The target was a carrier domain-containing protein from Actinomycetes.

Target sequence, possibly a single domain: MSLEREITEHIVSTYLPGTPADELEPTLDLFDSGVVSSLQLLELIEWLRSRYAIPVDDLALSPRSFRSVAAIREFVGNAQELSYARVDGE

Starting nanobody, numbered sequentially along its chain: EVQLVESGGGLVQPGRSLTLSCAASGFTFEDAIMGWYRQAPGKQRELVAAIDNDVALYADSVKGRFTISRDNAKNSIYLQMNSLRPEDTALYYCARFRLTETVYSIVWGQGTQVTVSS

Here is the predicted structure of the unmutated complex.
Amino acid sequence: MSLEREITEHIVSTYLPGTPADELEPTLDLFDSGVVSSLQLLELIEWLRSRYAIPVDDLALSPRSFRSVAAIREFVGNAQELSYARVDGE
Amino acid sequence: EVQLVESGGGLVQPGRSLTLSCAASGFTFEDAIMGWYRQAPGKQRELVAAIDNDVALYADSVKGRFTISRDNAKNSIYLQMNSLRPEDTALYYCARFRLTETVYSIVWGQGTQVTVSS
Repeated sequence: MSLEREITEHIVSTYLPGTPADELEPTLDLFDSGVVSSLQLLELIEWLRSRYAIPVDDLALSPRSFRSVAAIREFVGNAQELSYARVDGE
Repeated sequence: EVQLVESGGGLVQPGRSLTLSCAASGFTFEDAIMGWYRQAPGKQRELVAAIDNDVALYADSVKGRFTISRDNAKNSIYLQMNSLRPEDTALYYCARFRLTETVYSIVWGQGTQVTVSS
């Protein structure tokens, strides 16, 4: 399952039950649209941390990185790309 | 200065109950999103439950068994843990969540150990 598809399916199953995954625009702001509350955004961030092994420290993360499927995909993909680039770049 | 002090941990048998408490100071308590996290050996810290005013959420693994509550008069949150399982064994942290347009951060207490074993 692709990264974007996995994230989209989690969001629709959890916060938009009954909505087909194809109908969630990747650029939709999940918070401003009312899809997630502040508490649900916390829940989503915690799911992402667990699912993709994002470090849990007190380093400030911008909530903008988690406001849409596209932003989340970019954040997670950049973390994966840095890992691959470290290995490739020797 | 933010302080979070957990208490109530211990060794219990599977199927039993515990109540954790967290006393908080150094911030406007009734406006804060508060929660409980746990960390088992060799695992990442994970969210167990969180509360914003009267609205709570729970990790799927604890739904129906754990209840978070808050008492604004005592600047405290609680975690009622029923039907405890060995998998619930972890260091449990009280946490204050800060979420703004530009900041996401979590402040932790020292933790209280819960051990569920025969």

All structures and binding changes described here were predicted by computation rather than measured.

## Candidate 1: I51R

The I51R form of the binder was predicted to grip the target about as tightly as the starting design, which remained the baseline. Isoleucine and arginine alike only grazed target L39 from this CDR2 position, which may explain why adding a charge mattered so little. Elsewhere, binder I33 replaced D52 against L39, and binder Y104 lost its hydrogen bond to target E46.

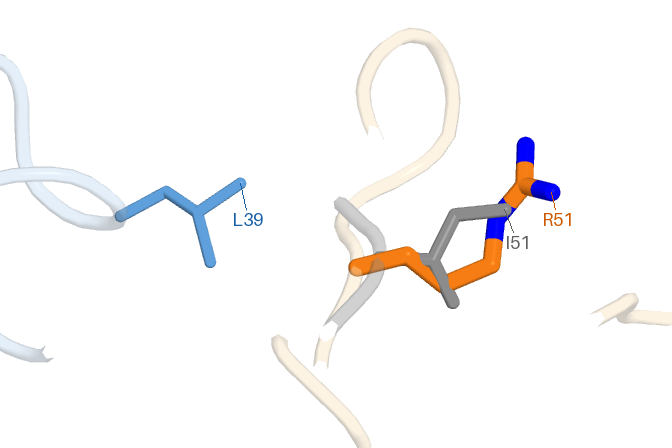
I51R beside target L39, with the old side chain in gray, the new one in orange and the target in blue. The close-ups each come from a single predicted structure, whose polar contacts are dashed; the text follows the consensus of the predictions, so the two can differ.

## Candidate 2: E101Q

When E101Q was introduced in CDR3, the computed verdict for binding was no change. The glutamate had brushed target S62, P63 and R64, whereas the glutamine hydrogen-bonded to target D32 and made a backbone hydrogen bond with R67. Such polar bonds compete with water and may have offered little net gain. The mutation was not kept.

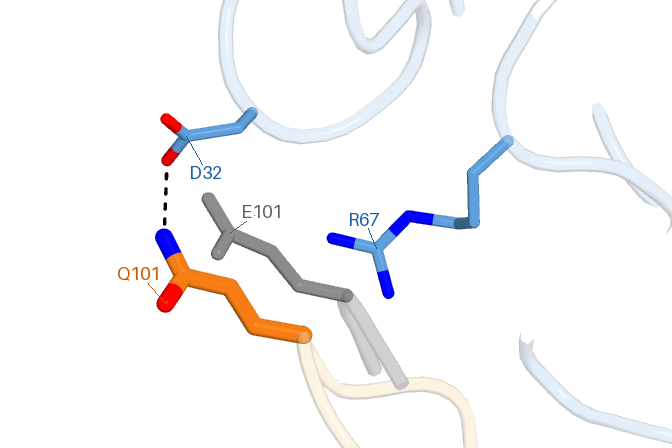
E101Q with target D32 and R67, the old binder superimposed on the new pose.

## Candidate 3: V55L and L57Y

Together, V55L and L57Y were predicted to do essentially nothing to binding, and the baseline stood. In CDR2, residue 55 stayed at the fringe of target L39, while Y57 rested against target L39 and E43 as leucine had. In the framework, L47 gained a backbone hydrogen bond to target E46, but the binder's own E46 came close to that like charge. Target E46 also lost its contact with binder Y37 and its hydrogen bond with Y104, so gains and losses may have cancelled.

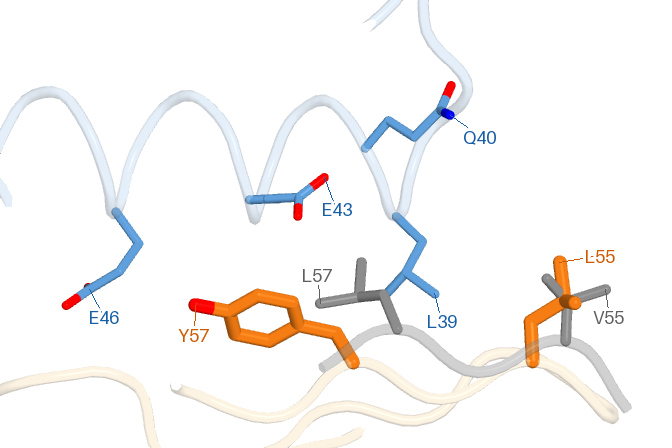
V55L and L57Y with target L39, Q40, E43 and E46.

## Candidate 4: T102S

The T102S variant was expected to hold the target about as firmly as the baseline and was set aside. This CDR3 threonine had only skimmed the target from L61 to R64, and serine stayed loosely near P63 and R64, suggesting that the missing methyl group had buried little. Binder L99 lost contact with target P63, and Y104 its hydrogen bond to target E46, at no evident cost.

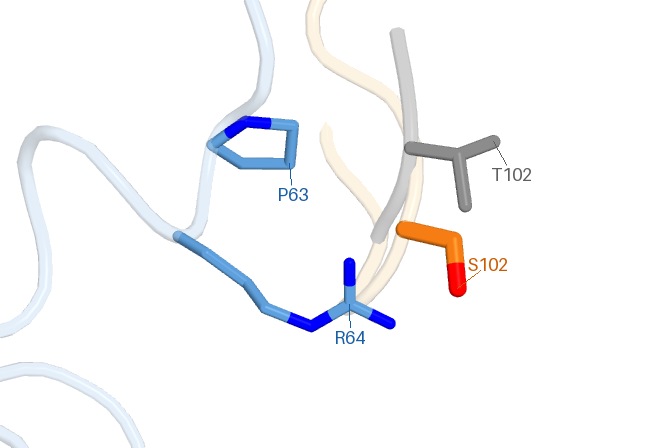
T102S near target P63 and R64.

## Candidate 5: F97P

With F97P in CDR3, the modelled verdict was improved binding, and this candidate became the baseline. Proline lay against target L42, as phenylalanine had. Binder I33 gained contact with target L39, while Y104 lost both its contact with L42 and its hydrogen bond to target E46. Proline is compact and restricts the backbone, so it may have seated the loop better on the target helix, although the contacts alone did not establish this.

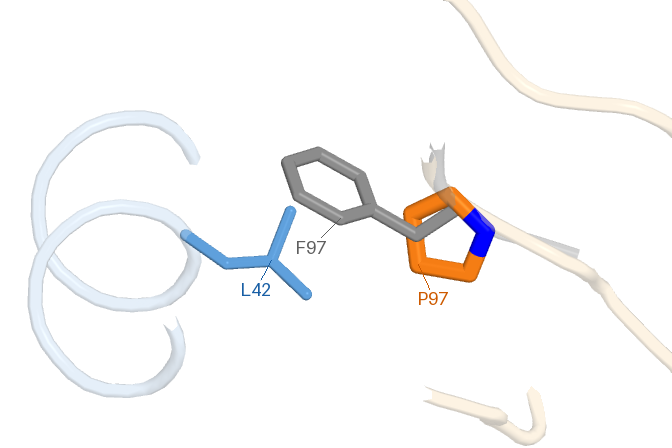
F97P beside target L42.

## Candidate 6: E101L and Y104E

The prediction for E101L with Y104E was greatly reduced binding, and both were discarded. In the baseline CDR3, E101 had barely reached target P63 and R67, whereas Y104 had leaned on I45 and L61. The variant could not be placed reliably, so its contacts were unknown. A carboxylate would plausibly suit that nonpolar patch poorly, but the effects of the mutations could not be separated.

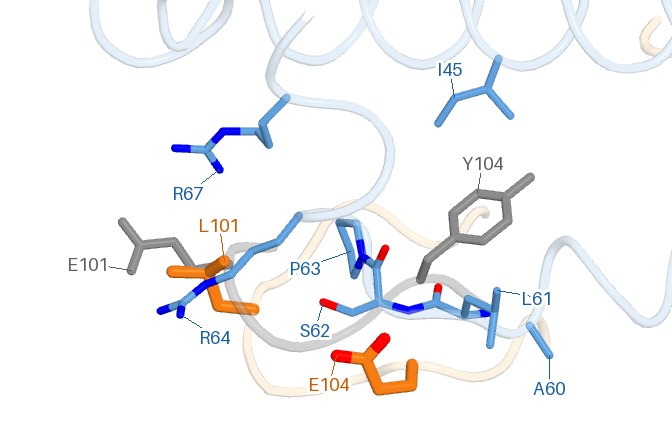
E101L and Y104E with target I45, A60 to R64, and R67.

## Candidate 7: L57K and L99V

The binder carrying L57K and L99V was predicted to grip more tightly and became the baseline. In CDR2, K57 preserved leucine's contacts with target L39 and E43. In CDR3, L99 had touched target L41, I45 and P63, while the shorter valine settled against L41 and L42 and formed a backbone hydrogen bond with S38.

The framework contacts also shifted. Binder Q44 met target R49 and hydrogen-bonded to the backbone of I54, and binder R45 exchanged a backbone hydrogen bond to R49 for a salt bridge with target D57. This suggested a better overall seating, though this comparison alone could credit neither mutation.

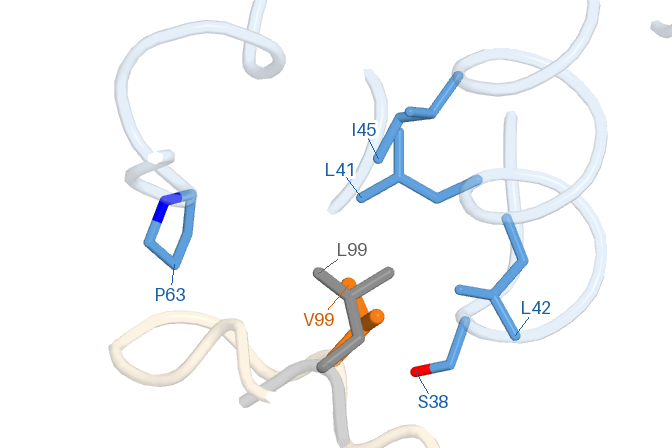
L99V among target S38, L41, L42, I45 and P63.

## Candidate 8: I51L

Introducing I51L gave a computed verdict of unchanged binding, and isoleucine was retained. Either side chain made only glancing contact with target L39. As with arginine earlier, this CDR2 position appeared to contribute little to the interface.

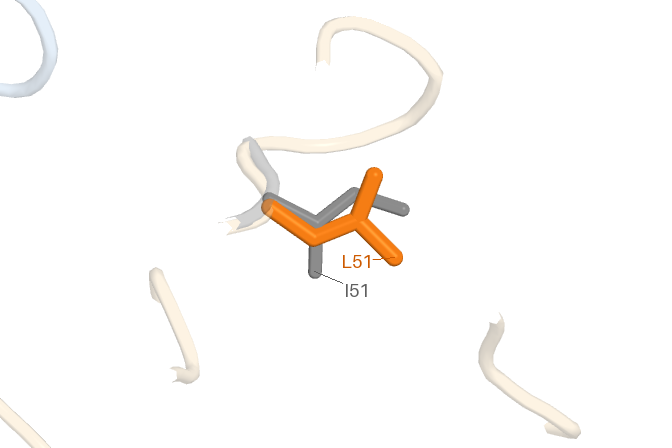
I51L, with no target residue close enough to be drawn.

## Candidate 9: Y104I

Y104I was predicted to have no appreciable effect on binding, so the baseline was unchanged. Tyrosine had covered target I45, L61 and P63, whereas isoleucine covered L61, S62, P63 and F66. Binder V99 gained packing against target S38, but the salt bridge from binder R45 to target D57 disappeared. The largely nonpolar patch seemed to accept an aliphatic side chain as readily as an aromatic one.

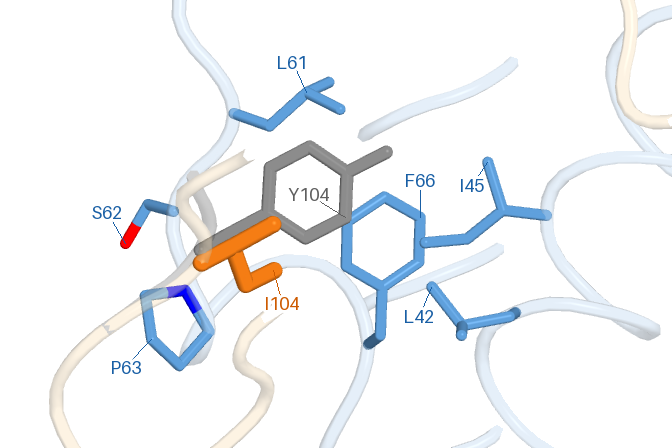
Y104I with target L42, I45, L61, S62, P63 and F66.

## Candidate 10: I33L and E101D

The form bearing I33L and E101D was modelled as gripping about as tightly as the baseline, and neither mutation was kept. In CDR1, leucine retained isoleucine's contacts with target S38 and L39 and added L42, while binder V99 traded L42 for S38. In CDR3, aspartate kept glutamate's contact with target F31 and its backbone hydrogen bond to R67, without the close approach to the like charge of target D32. The packing appeared to have been mostly redistributed.

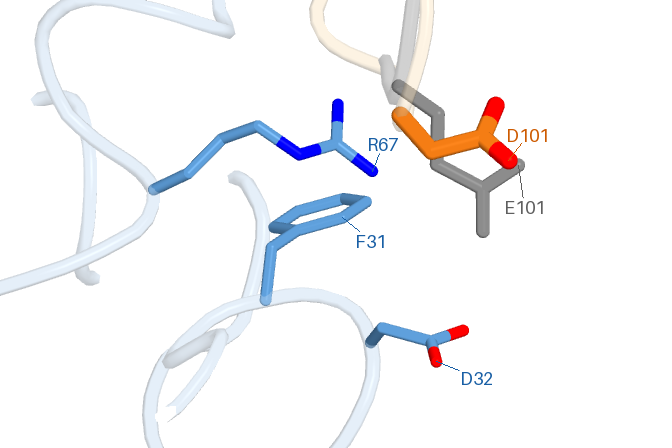
E101D with target F31, D32 and R67.

## Candidate 11: V55Y and P97M

When V55Y and P97M were introduced, the predicted verdict was severely impaired binding, and the pair was dropped. V55 in CDR2 had rested on target L39, and P97 in CDR3 on L42, but no dependable arrangement emerged for the variant. Larger side chains may have crowded the helix, or CDR3 may have missed the constraint of proline. Neither mutation could be singled out.

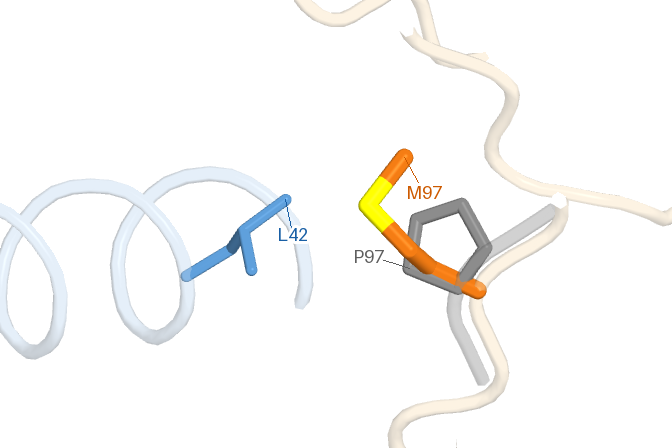
P97M beside target L42.

## Candidate 12: K57L

The reversion K57L was predicted to enhance binding and was carried forward. Both residues lay against target L39 and E43, so the contacts did not explain the gain, although leucine may have offered L39 a better nonpolar partner. Because the new baseline differed from candidate 5 only by L99V, the earlier improvement in candidate 7 could now be traced to the valine.

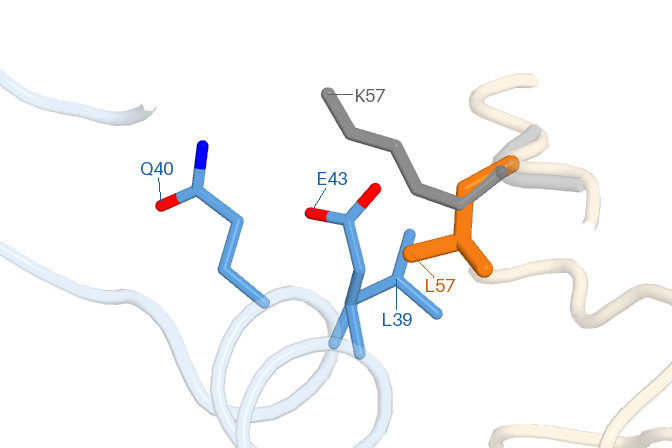
K57L with target L39, Q40 and E43.

## Candidate 13: V99Y

The V99Y binder was expected to grip far less tightly and was rejected. Valine had fitted against target S38, L41 and L42, with a backbone hydrogen bond to S38. Tyrosine lost that bond and lay against L41, I45 and P63. Binder Q44 also lost its packing on target R49, and R45 its salt bridge with target D57, suggesting that the bulky ring disturbed the fit well beyond CDR3.

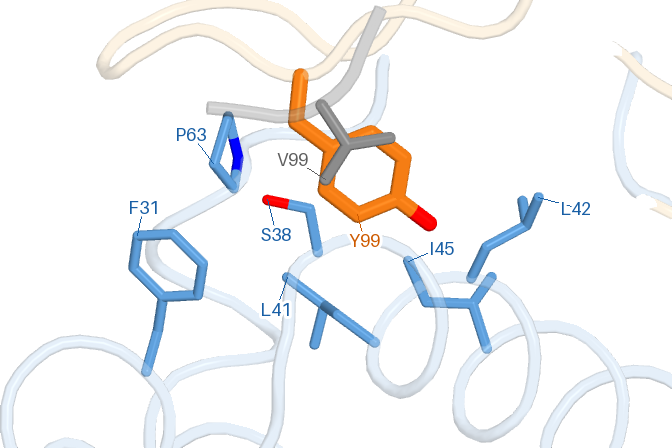
V99Y among target F31, S38, L41, L42, I45 and P63.

## Candidate 14: V55I

For V55I, the computed verdict was impaired binding, and valine stayed. Both side chains contacted target L39, but the salt bridge between binder R45 and target D57 was lost. The extra carbon may have nudged the binder out of position. However, candidate 9 had lost the same bridge without penalty, so the explanation remained uncertain.

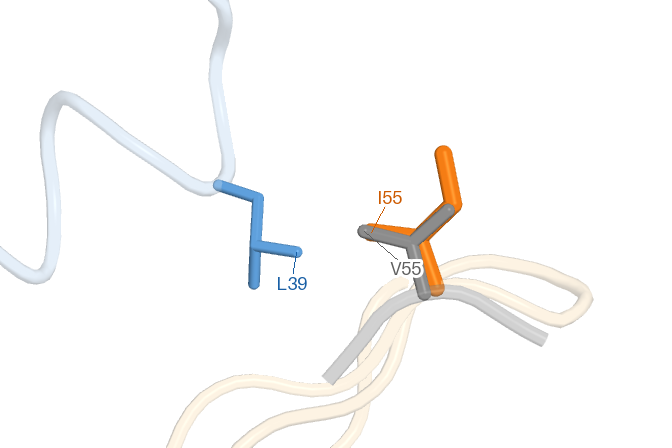
V55I beside target L39.

## Candidate 15: V99R and E101R

Combining V99R with E101R was predicted to reduce binding sharply, and the baseline was retained. V99 had sat against target S38, L41 and L42, and E101 against F31, near target D32. The variant had no trustworthy placement. Although arginine at 101 might have complemented that aspartate, a long, charged residue at 99 probably suited the leucines poorly. The individual effects were not resolved.

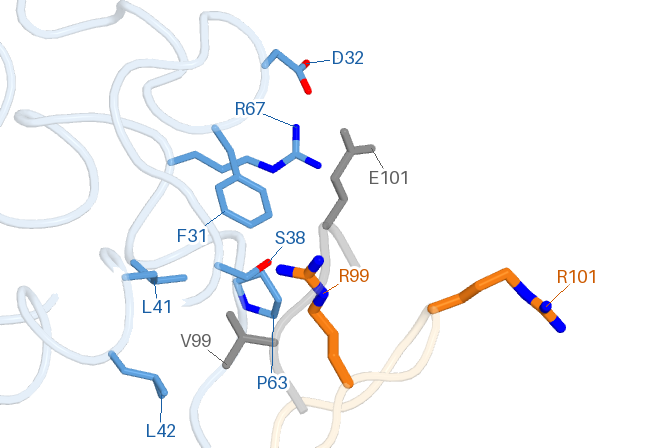
V99R and E101R superimposed on the earlier design's pose, with target F31, D32, S38, L41, L42, P63 and R67.

## Candidate 16: V99L and Y104G

With V99L and Y104G, the binder was modelled as holding the target less tightly, and neither was adopted. Leucine contacted target L42 and I45, giving up valine's interactions with S38 and L41. Glycine made a backbone-to-backbone hydrogen bond with target L61 but had no side chain to replace tyrosine against I45, L61 and P63. Binder Q44 also lost its packing on target R49. Both the reversal of L99V and the uncovered nonpolar surface could have contributed.

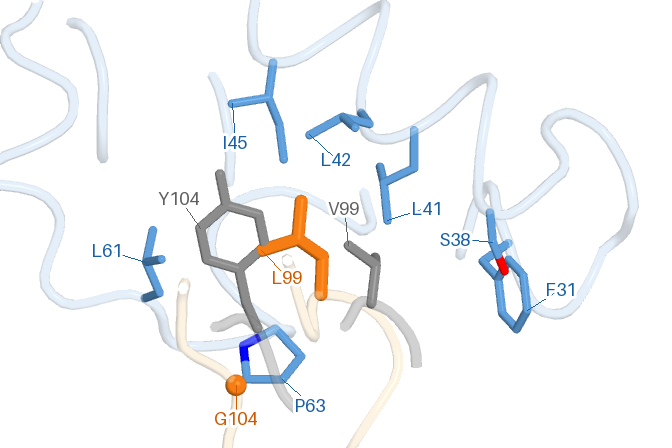
V99L and Y104G with target F31, S38, L41, L42, I45, L61 and P63.

## Candidate 17: V103E and Y104I

Once V103E and Y104I were introduced, the predicted verdict was improved binding, and the pair entered the baseline. Residue 103 remained peripheral, with valine grazing target P63 and glutamate grazing L61 and P63. I104 kept tyrosine's contacts with target I45, L61 and P63, extended to L41, S62 and F66, and hydrogen-bonded backbone to backbone with L61. Binder V99 lost its hydrogen bond to target S38 and its contact with L42, while E101 no longer lay near target D32.

The broader packing of isoleucine was a plausible cause. Yet Y104I alone had been neutral when the binder carried K57, so the gain could be assigned only to the pair in this background.

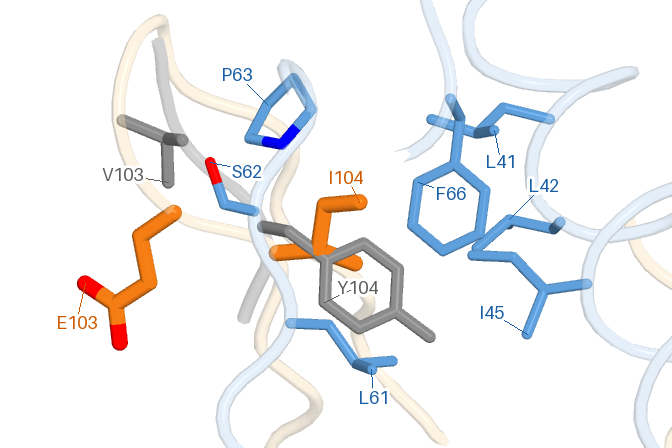
V103E and Y104I with target L41, L42, I45, L61, S62, P63 and F66.

## Candidate 18: I33Y

The prediction for I33Y was much weaker binding, and it was discarded. Isoleucine in CDR1 had touched target S38 and L39, whereas tyrosine retained only S38. Since leucine had been tolerated here alongside E101D, the site appeared to need an aliphatic side chain that could fit against L39.

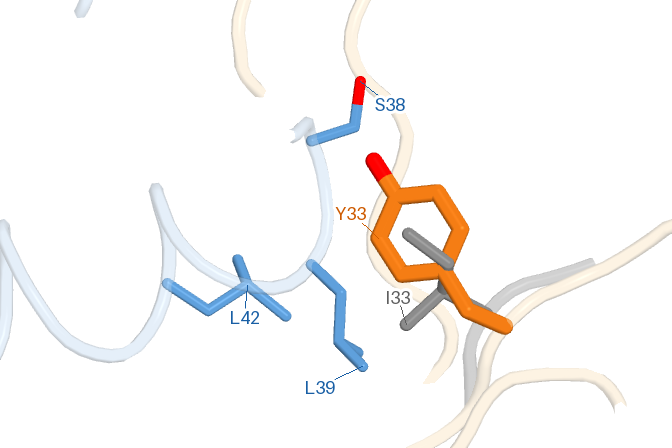
I33Y with target S38, L39 and L42.

## Candidate 19: D52R

The D52R form was predicted to grip about as tightly as the baseline and was not retained. Aspartate in CDR2 had rested against target L39, while arginine only skirted S38 and L39. Tolerance of a charge reversal suggested that neither the charge nor this contact mattered much.

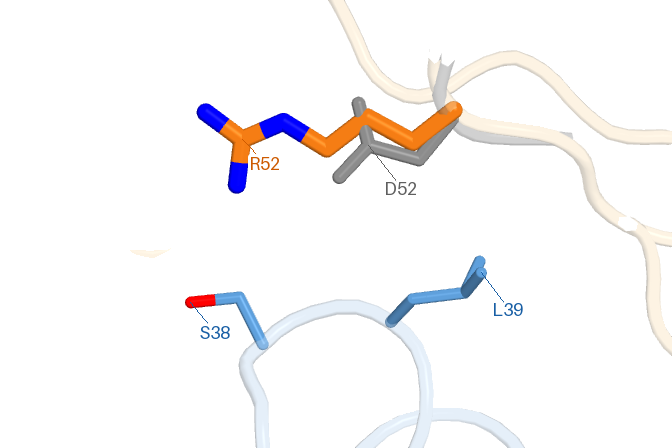
D52R near target S38 and L39.

## The resulting design

The best design was candidate 17, which carried F97P, L99V, V103E and Y104I. Its interface was confidently modelled, and its predicted binding was far better than that of the starting nanobody.

Final sequence: EVQLVESGGGLVQPGRSLTLSCAASGFTFEDAIMGWYRQAPGKQRELVAAIDNDVALYADSVKGRFTISRDNAKNSIYLQMNSLRPEDTALYYCARPRVTETEISIVWGQGTQVTVSS

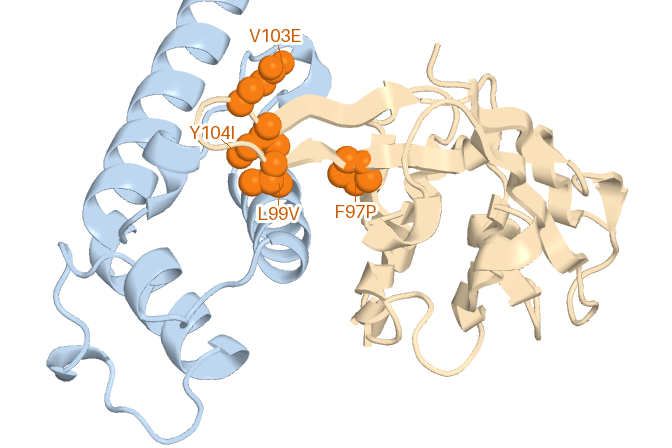
The final complex, with the target in pale blue, the binder in pale orange and side chains that differ from the start as orange spheres.

Overall, the predictions favored compact nonpolar side chains against the target's helical surface at L39, L41, L42 and I45. In CDR3, this meant proline at 97 against L42, valine at 99 against S38 and L41, and a substantial hydrophobic residue at 104 reaching target L61, P63 and F66, best realized as isoleucine accompanied by E103. Around target L39, they favored binder I33, V55 and L57. The framework supplied polar support, with Q44 and E46 engaging target R49, R45 pairing with target D57, and the L47 backbone bonding to target E46.

Binder positions 51, 52 and 102 tolerated the mutations tried, as did 101 for conservative ones. The predictions argued against tyrosine at 33 or 99, isoleucine at 55 and lysine in place of leucine at 57. On the weaker evidence of paired mutations, they also disfavored charge at 99 or 104, glycine at 104, and added bulk at 55 and 97.